Substitutions in a minibinder against a DUF2247 family protein

The target is a DUF2247 family protein from Bacillota.

Target sequence: MKYNIMLSYDYIAKKIEITWYDIKYAIERNLISPVVAIERAIAELSEKDECSQEIIDLACLRPEEPIKQHLDKVINFNISYDDDIVIDKWLYLILDWLFYNKDEFEDPLGLVEQIYADFDYPQQISGFVRYMPSDEPDCGSLELNEKRMYDKWEKYLTKQKKKFCKKR

Starting binder sequence: MSEAEKYIEKAKEAIEKLEELAKKNPDSKFSKKFLSKMEKLFSEREEIFDENDPESREMFVKLFRVTENIYEFAIKEAKKQ

Predicted structure:
């Protein structure tokens, strides 16, 4: 798993609405485990009175089994998907998980740097990337400058949460 | 015993293990909800079982595997507590 980050379906579903296309996108890029697709299929099985054979076929898989052909059967290809929105969703989820689990890591800001590079240098997070120049005055200590970066990180998460929860 | 009949028996055994887990965790809505769903699916497919239909035979293999996945997920959730 990239960045040693553990995104479960339960965590993802509590944060934002995602599609089967979002899941396939992330699995293909090693952002999440195939287990997430199995977990979602199990969740749909329990939540719906009727479930398709395609959901049962996903729910019965082991993580090491080929999953791509099963994902293609559950994706609604009659609608258009915007990969930029999909990318923004996964960037948010990864940074949200890391923010609330940062005490498990020696250098959380170092992981932010790796995420920044891997997502092709998104401007929306540059303000809390440690090696990026700042137009703001130095806070006078390393600790205060770091606090400002964590405050910006939290502000980014708040903004993205509102963006993805547009209805109410 | 046919392969499908072995999986019918295995699926029953897996459902029994899930029932035992639900009894040990009476406050867990997860185990009770999945137990009810799996018992319903199993009962419906058992009533229409056709040993001459490959899809009917394969369904019980899938039911066994789904039940195992649910059981393993439920154990992981219990360990987080």
């Amino acid at each position: 798993m990239k960045y040693n980050i553990m995104l479960s379906y339960d965590y993802i579903a509590k944060k934002i609405e995602i599609t089967w296309y979002d899941i396939k996108y992330a699995i293909e890029r090693n952002l999440i485990s195939p287990v997430v697709a199995i977990e979602r299929a199990i969740a749909e099985l329990s939540e719906k009175d009727e479930c398709s054979q395609e959901i049962i076929d996903l729910a019965c898989l082991r993580p090491e089994e080929p999953i791509k052909q099963h994902l293609d059967k559950v994706i609604n290809f009659n609608i258009s998907y915007d990969d930029d929105i999909v990318i923004d969703k996964w960037l948010y989820l990864i940074l949200d998980w890391l923010f609330y689990n940062k005490d498990e890591f020696e250098d959380p800001l170092g992981l932010v740097e790796q995420i920044y590079a891997d997502f092709d240098y998104p401007q929306q997070i540059s303000g809390f990337v440690r090696y990026m120049p700042s137009d703001e005055p130095d806070c006078g200590s390393l600790e205060l400058n770091e606090k400002r970066m964590y405050d910006k990180w939290e502000k980014y998460l708040t903004k993205q949460k509102k963006k993805f929860c547009k209805k109410r | 015993m046919s392969e499908a009949e072995k999986y019918i028996e295995k699926a029953k055994e897996a459902i029994e293990k899930l029932e035992e887990l639900a009894k040990k965790n009476p406050d867990s809505k997860f185990s009770k909800k999945f137990l009810s769903k799996m018992e319903k699916l199993f009962s419906e497919r058992e009533e229409i079982f056709d040993e001459n239909d490959p899809e009917s035979r394969e369904m019980f293999v899938k039911l066994f595997r789904v039940t195992e996945n649910i059981y393993e997920f439920a154990i992981k959730e219990a360990k987080k507590q």

All structures and binding effects here are computed rather than measured, and may be mistaken.

Round 1. With N69→M in the binder's third helix, predicted affinity falls sharply. N69 hydrogen-bonds to the backbone of target A59 and L61 and to target R62, whereas the methionine variant has no reliable pose. Methionine lacks the amide that makes those bonds, which probably explains the loss.

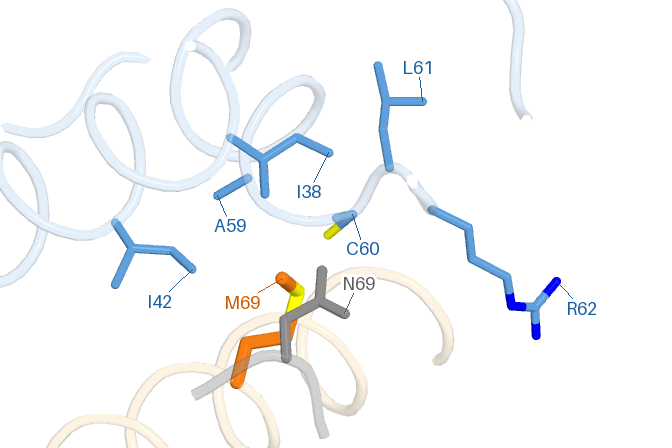
N69→M beside target A59, L61 and R62, with the old side chain gray, the new one orange and target residues blue. These views use one predicted model apiece and draw its polar contacts as dashes; some don't hold up in repeat predictions, and the text doesn't count them.

Round 2. K62→L, also in helix 3, makes the binder far less likely to bind, by the model. The lysine forms a salt bridge with target D57 and rests against target C60. With leucine, the model cannot place the binder convincingly. A purely hydrophobic side chain may be ill suited to this partly polar patch.

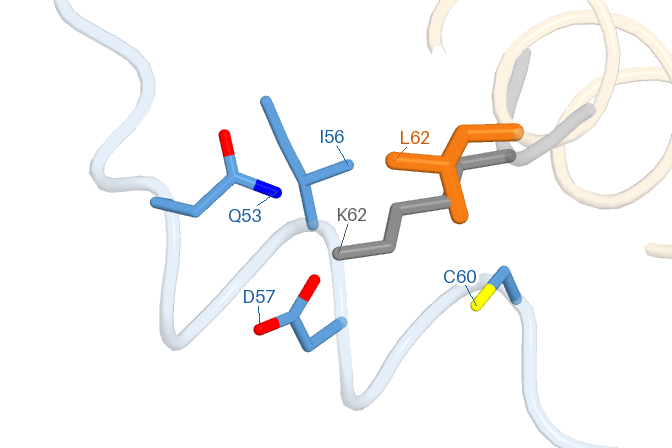
K62→L with target Q53, I56, D57 and C60.

Round 3. Predicted affinity falls with V66→A in helix 3. Alanine touches target A59 and C60 just as valine does, but with two fewer carbons it probably fills the space less well. Elsewhere, binder E77 comes close to the like charge of target D10, which may add to the cost.

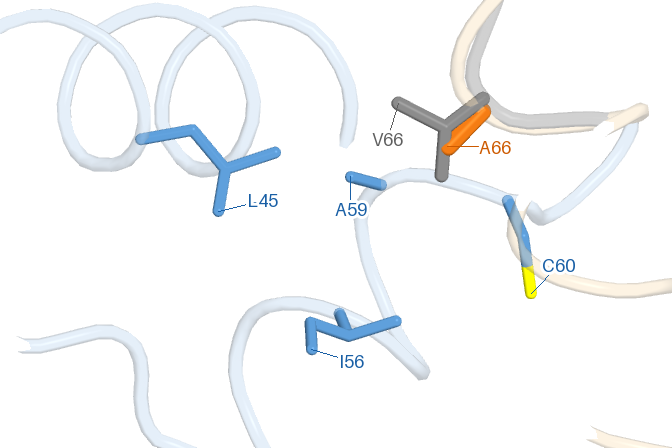
V66→A with target L45, I56, A59 and C60.

Round 4. R65→V in helix 3 brings a steep fall in predicted affinity. The binder's arginine lies against target C60, hydrogen-bonds to its backbone and forms a salt bridge with target E65, though it also sits near the positive target R62. Valine can make neither polar link, and no dependable pose emerges. The arginine's bonds seem to outweigh the nearby repulsion.

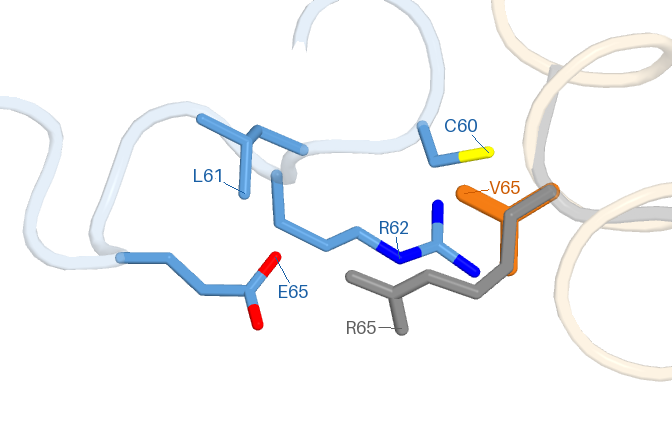
R65→V with target C60, L61, R62 and E65.

Round 5. The substitution N69→Y leaves the design much less likely to bind, by the model. The asparagine's bonds to target A59, L61 and R62 give way to an uncertain pose. Tyrosine can hydrogen-bond, but its hydroxyl sits at the end of a bulky ring, presumably too far out to replace a compact amide.

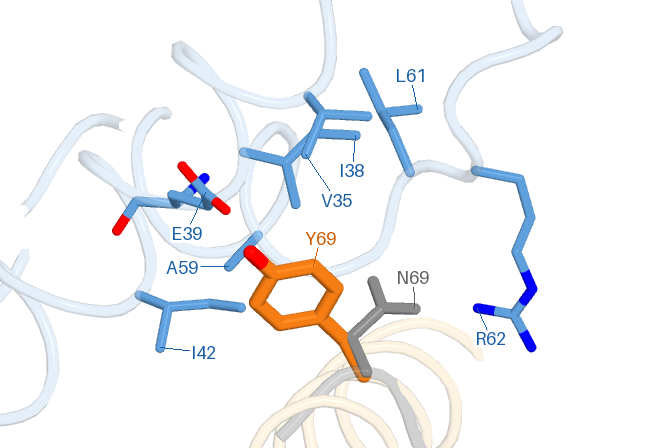
N69→Y, laid onto the earlier design's pose, near target I38, A59, L61 and R62.

Round 6. With F34→L in helix 2, predicted affinity rises. Leucine keeps the phenylalanine's contacts with I42 and S46 on a target helix. Meanwhile binder F73 gains contact with target V35, and binder K33 eases away from target S46. The smaller side chain may let the helices settle together better, though the contacts do not establish this. The variant becomes the current lead.

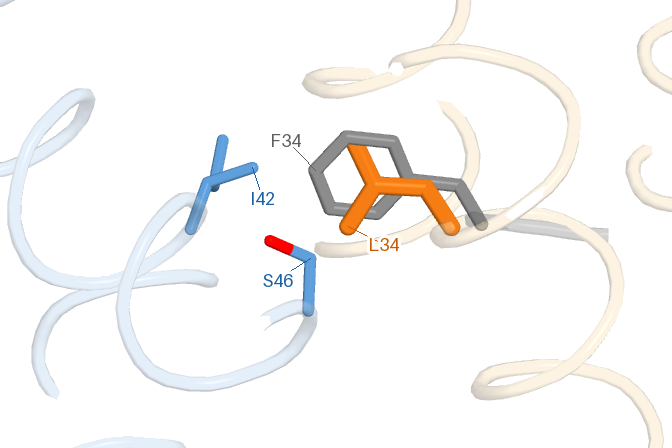
F34→L with target I42 and S46.

Round 7. K62→E leaves predicted affinity about level with the current lead. The salt bridge to target D57 becomes a like-charge pairing, but glutamate hydrogen-bonds to target Q53 and lies against I56 and C60. Among other shifts, binder K76 pairs with target E39, L34 trades target I42 for L45, and F73 leaves target V35 and I38. The D57 bridge thus looks replaceable, and leucine's trouble in round 2 may be its lack of any polar group. K62 stays.

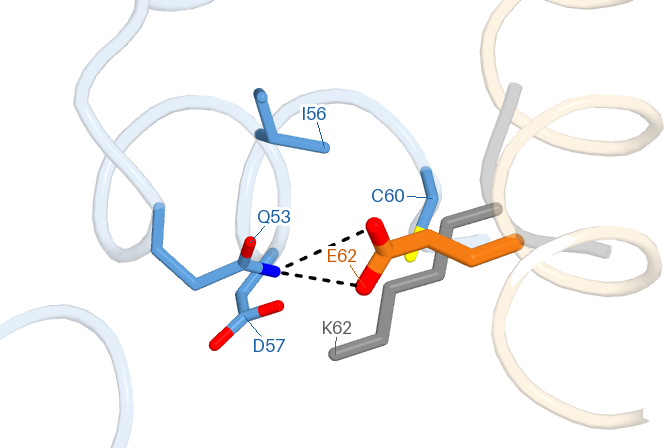
K62→E with target Q53, I56, D57 and C60.

Round 8. Predicted affinity falls a long way with R65→E, and the variant has no trustworthy pose. Glutamate might seem a partner for target R62, but it cannot donate the arginine's hydrogen bond to the target C60 backbone, and it would repel target E65. As with valine, losing both links is the likely cause.

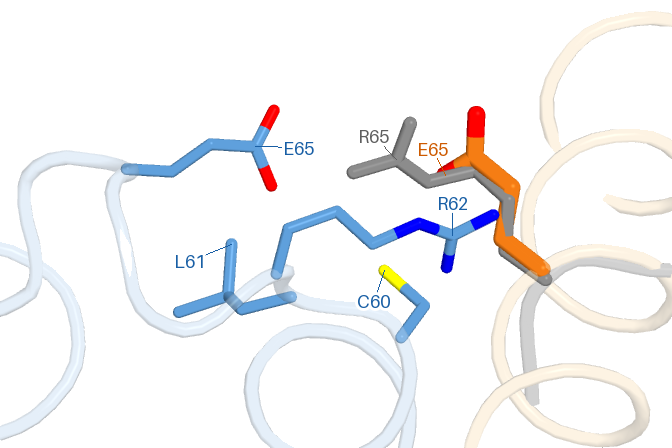
R65→E, laid onto the earlier design's pose, with target C60, R62 and E65.

Round 9. After E68→Y in helix 3, the binder is about as likely to bind as before, by the model. Glutamate's salt bridge with target R62 is replaced by a glancing touch from tyrosine, and binder K33 regains contact with target S46. This bridge appears dispensable, but nothing is gained and E68 remains.

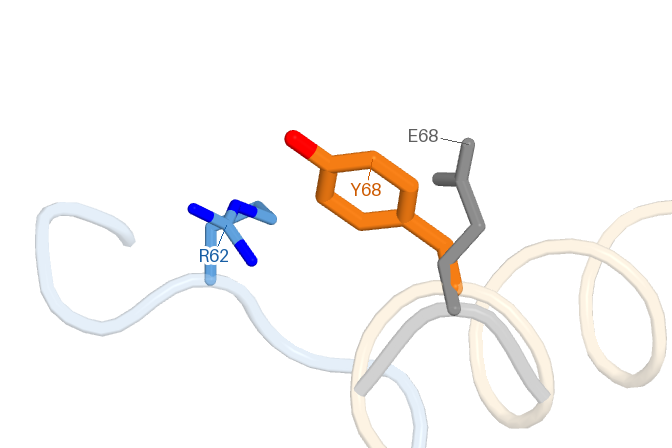
E68→Y with target R62.

Round 10. N69→L produces a large fall in predicted affinity, with no settled pose. Leucine is close to asparagine in size but cannot hydrogen-bond to target A59, L61 or R62. Taken with methionine and tyrosine, it suggests that the site needs both a small side chain and well-placed polar atoms.

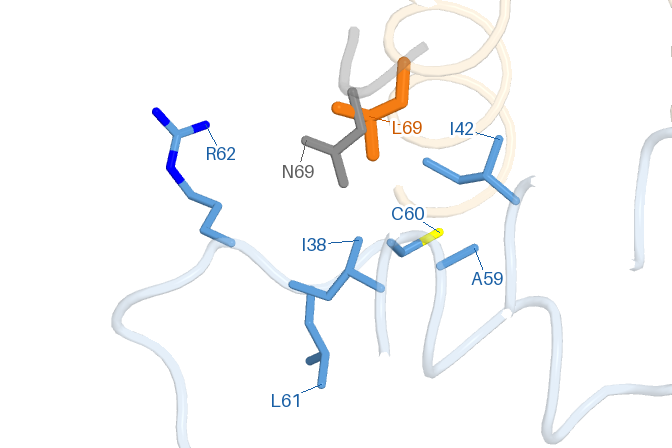
N69→L with target I42, A59, L61 and R62.

Round 11. V66→T makes the design more likely to bind, by the model. Threonine has nearly the shape of valine and keeps the contacts with target A59 and C60, while adding a hydrogen bond to the C60 backbone. Binder L34 also reaches target L45. Unlike alanine, threonine preserves the bulk, and its extra bond plausibly accounts for the gain. It joins L34 in the current lead.

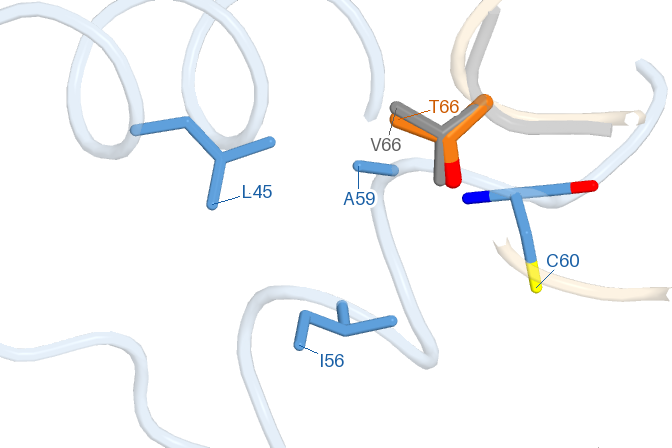
V66→T with target L45, I56, A59 and C60.

Round 12. For K33→R in helix 2, predicted affinity holds steady. Lysine only grazes target S46, whereas arginine rests on it and hydrogen-bonds to its backbone. The added bond may be too exposed to water to count for much. The current lead keeps K33.

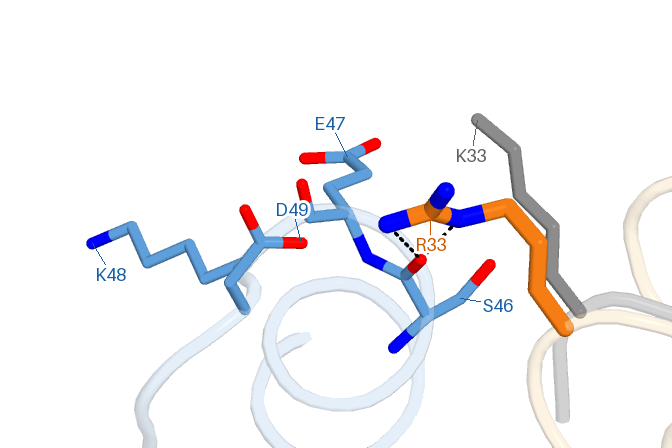
K33→R with target S46, E47, K48 and D49.

Round 13. A78→I, near the end of helix 3, makes little difference to predicted affinity. Neither side chain has lasting contact with the target, so the extra bulk has nothing there to grip. A salt bridge appears between binder K76 and target E39 without evident benefit, and the substitution is not kept.

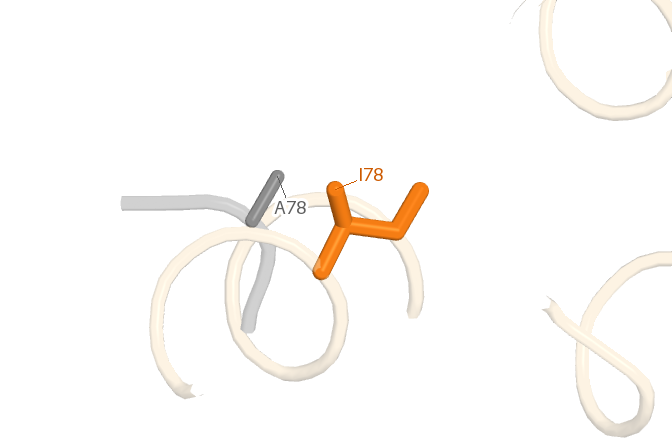
A78→I, with no target residue close enough to draw.

Round 14. With S36→A in helix 2, the binder is no more or less likely to bind, by the model. Serine and alanine both lack steady target contacts. Alanine generally favors helices, but no advantage shows here, and S36 is retained.

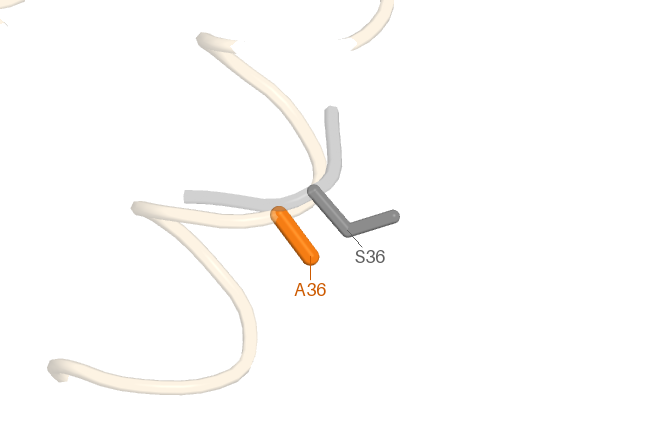
S36→A, with no target residue near enough to show.

Round 15. Predicted affinity falls heavily with E68→I. Isoleucine makes no steady target contact, so the salt bridge from this position to target R62 is lost. Binder E72 pairs with that arginine instead, and binder R65 is no longer close to it. Since tyrosine also gives up the bridge at little cost, its loss alone cannot explain the result. Isoleucine's branching near the backbone, or its lack of a polar group, might matter.

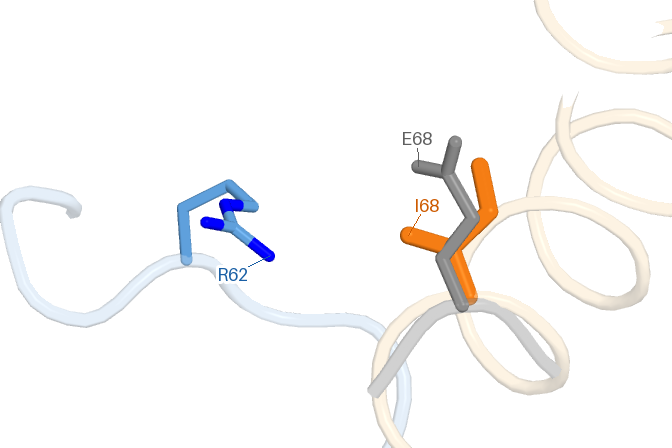
E68→I with target R62.

Round 16. I70→A in helix 3 leaves predicted affinity essentially unchanged. Isoleucine sits against target I42, which alanine hardly reaches, and binder L34 loses target L45. In exchange, binder N69, K76 and E77 gain contacts with target I38, E39 and D10, respectively. These may offset the lost packing. The current lead keeps I70.

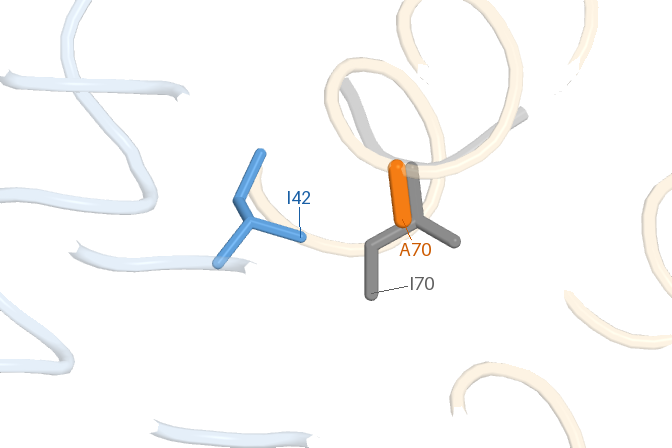
I70→A with target I42.

Round 17. The E68→Q variant is roughly as likely to bind as the current lead, by the model. Glutamine turns the salt bridge with target R62 into a neutral hydrogen bond, further evidence that this position needs no negative charge. The substitution is not carried forward.

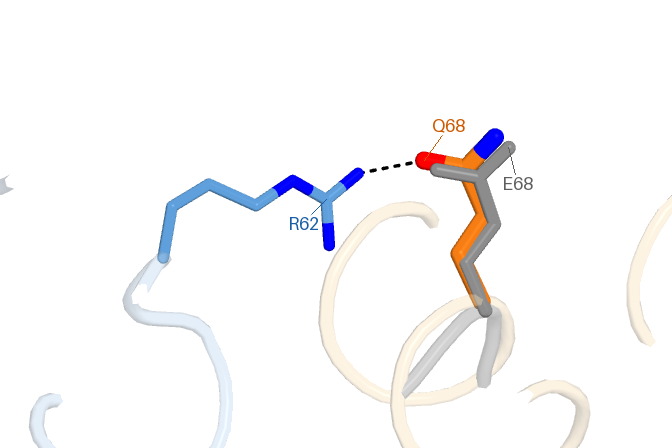
E68→Q with target R62.

Round 18. With L41→V in helix 2, predicted affinity falls. Leucine spans target C51 and I56, while the shorter valine reaches only C51. Binder K33 gains contact with target S46, but this apparently does not make up for the lost hydrophobic packing. L41 stays.

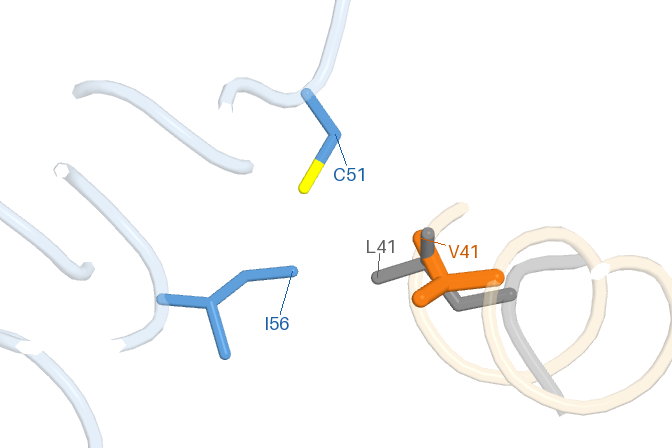
L41→V with target C51 and I56.

The best design is the one from round 11, carrying F34→L and V66→T. Its modelled interface is confident, and its predicted affinity is far above that of the starting binder.

Final binder sequence: MSEAEKYIEKAKEAIEKLEELAKKNPDSKFSKKLLSKMEKLFSEREEIFDENDPESREMFVKLFRTTENIYEFAIKEAKKQ

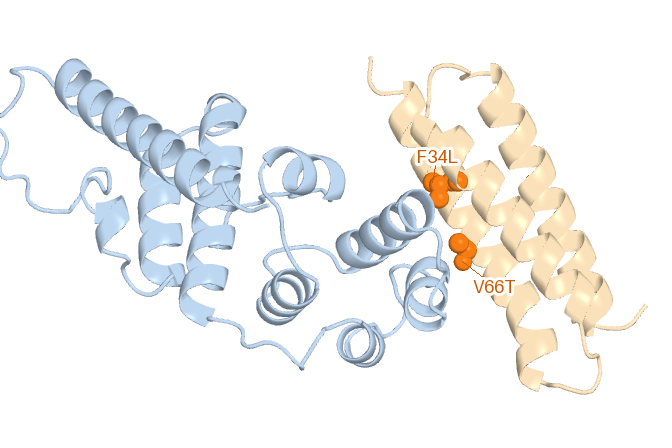
The final complex, with the target pale blue, the binder pale orange and the side chains that differ from the start as orange spheres.

Against this target, the predictions favor precise hydrogen bonding from binder helix 3 to target A59 through R62, where a helix runs into a loop. They prefer asparagine's compact amide at binder position 69, arginine at 65 to reach the target's C60 backbone and E65, and threonine at 66 to combine packing with another backbone bond. Binder position 62 accepts lysine or glutamate, and 68 accepts glutamate, glutamine or tyrosine.

On helix 2, the predictions favor leucine at 34, against target I42, L45 and S46, and at 41, where it reaches target C51 and I56. Binder K37 also bonds to the backbone of target K48 and D49, though its importance is untested. The changes tried at binder positions 33, 36, 70 and 78 matter little. The model argues against hydrophobic replacements at 62, 65 and 69, charge reversal at 65, isoleucine at 68, and smaller side chains at 41 and 66.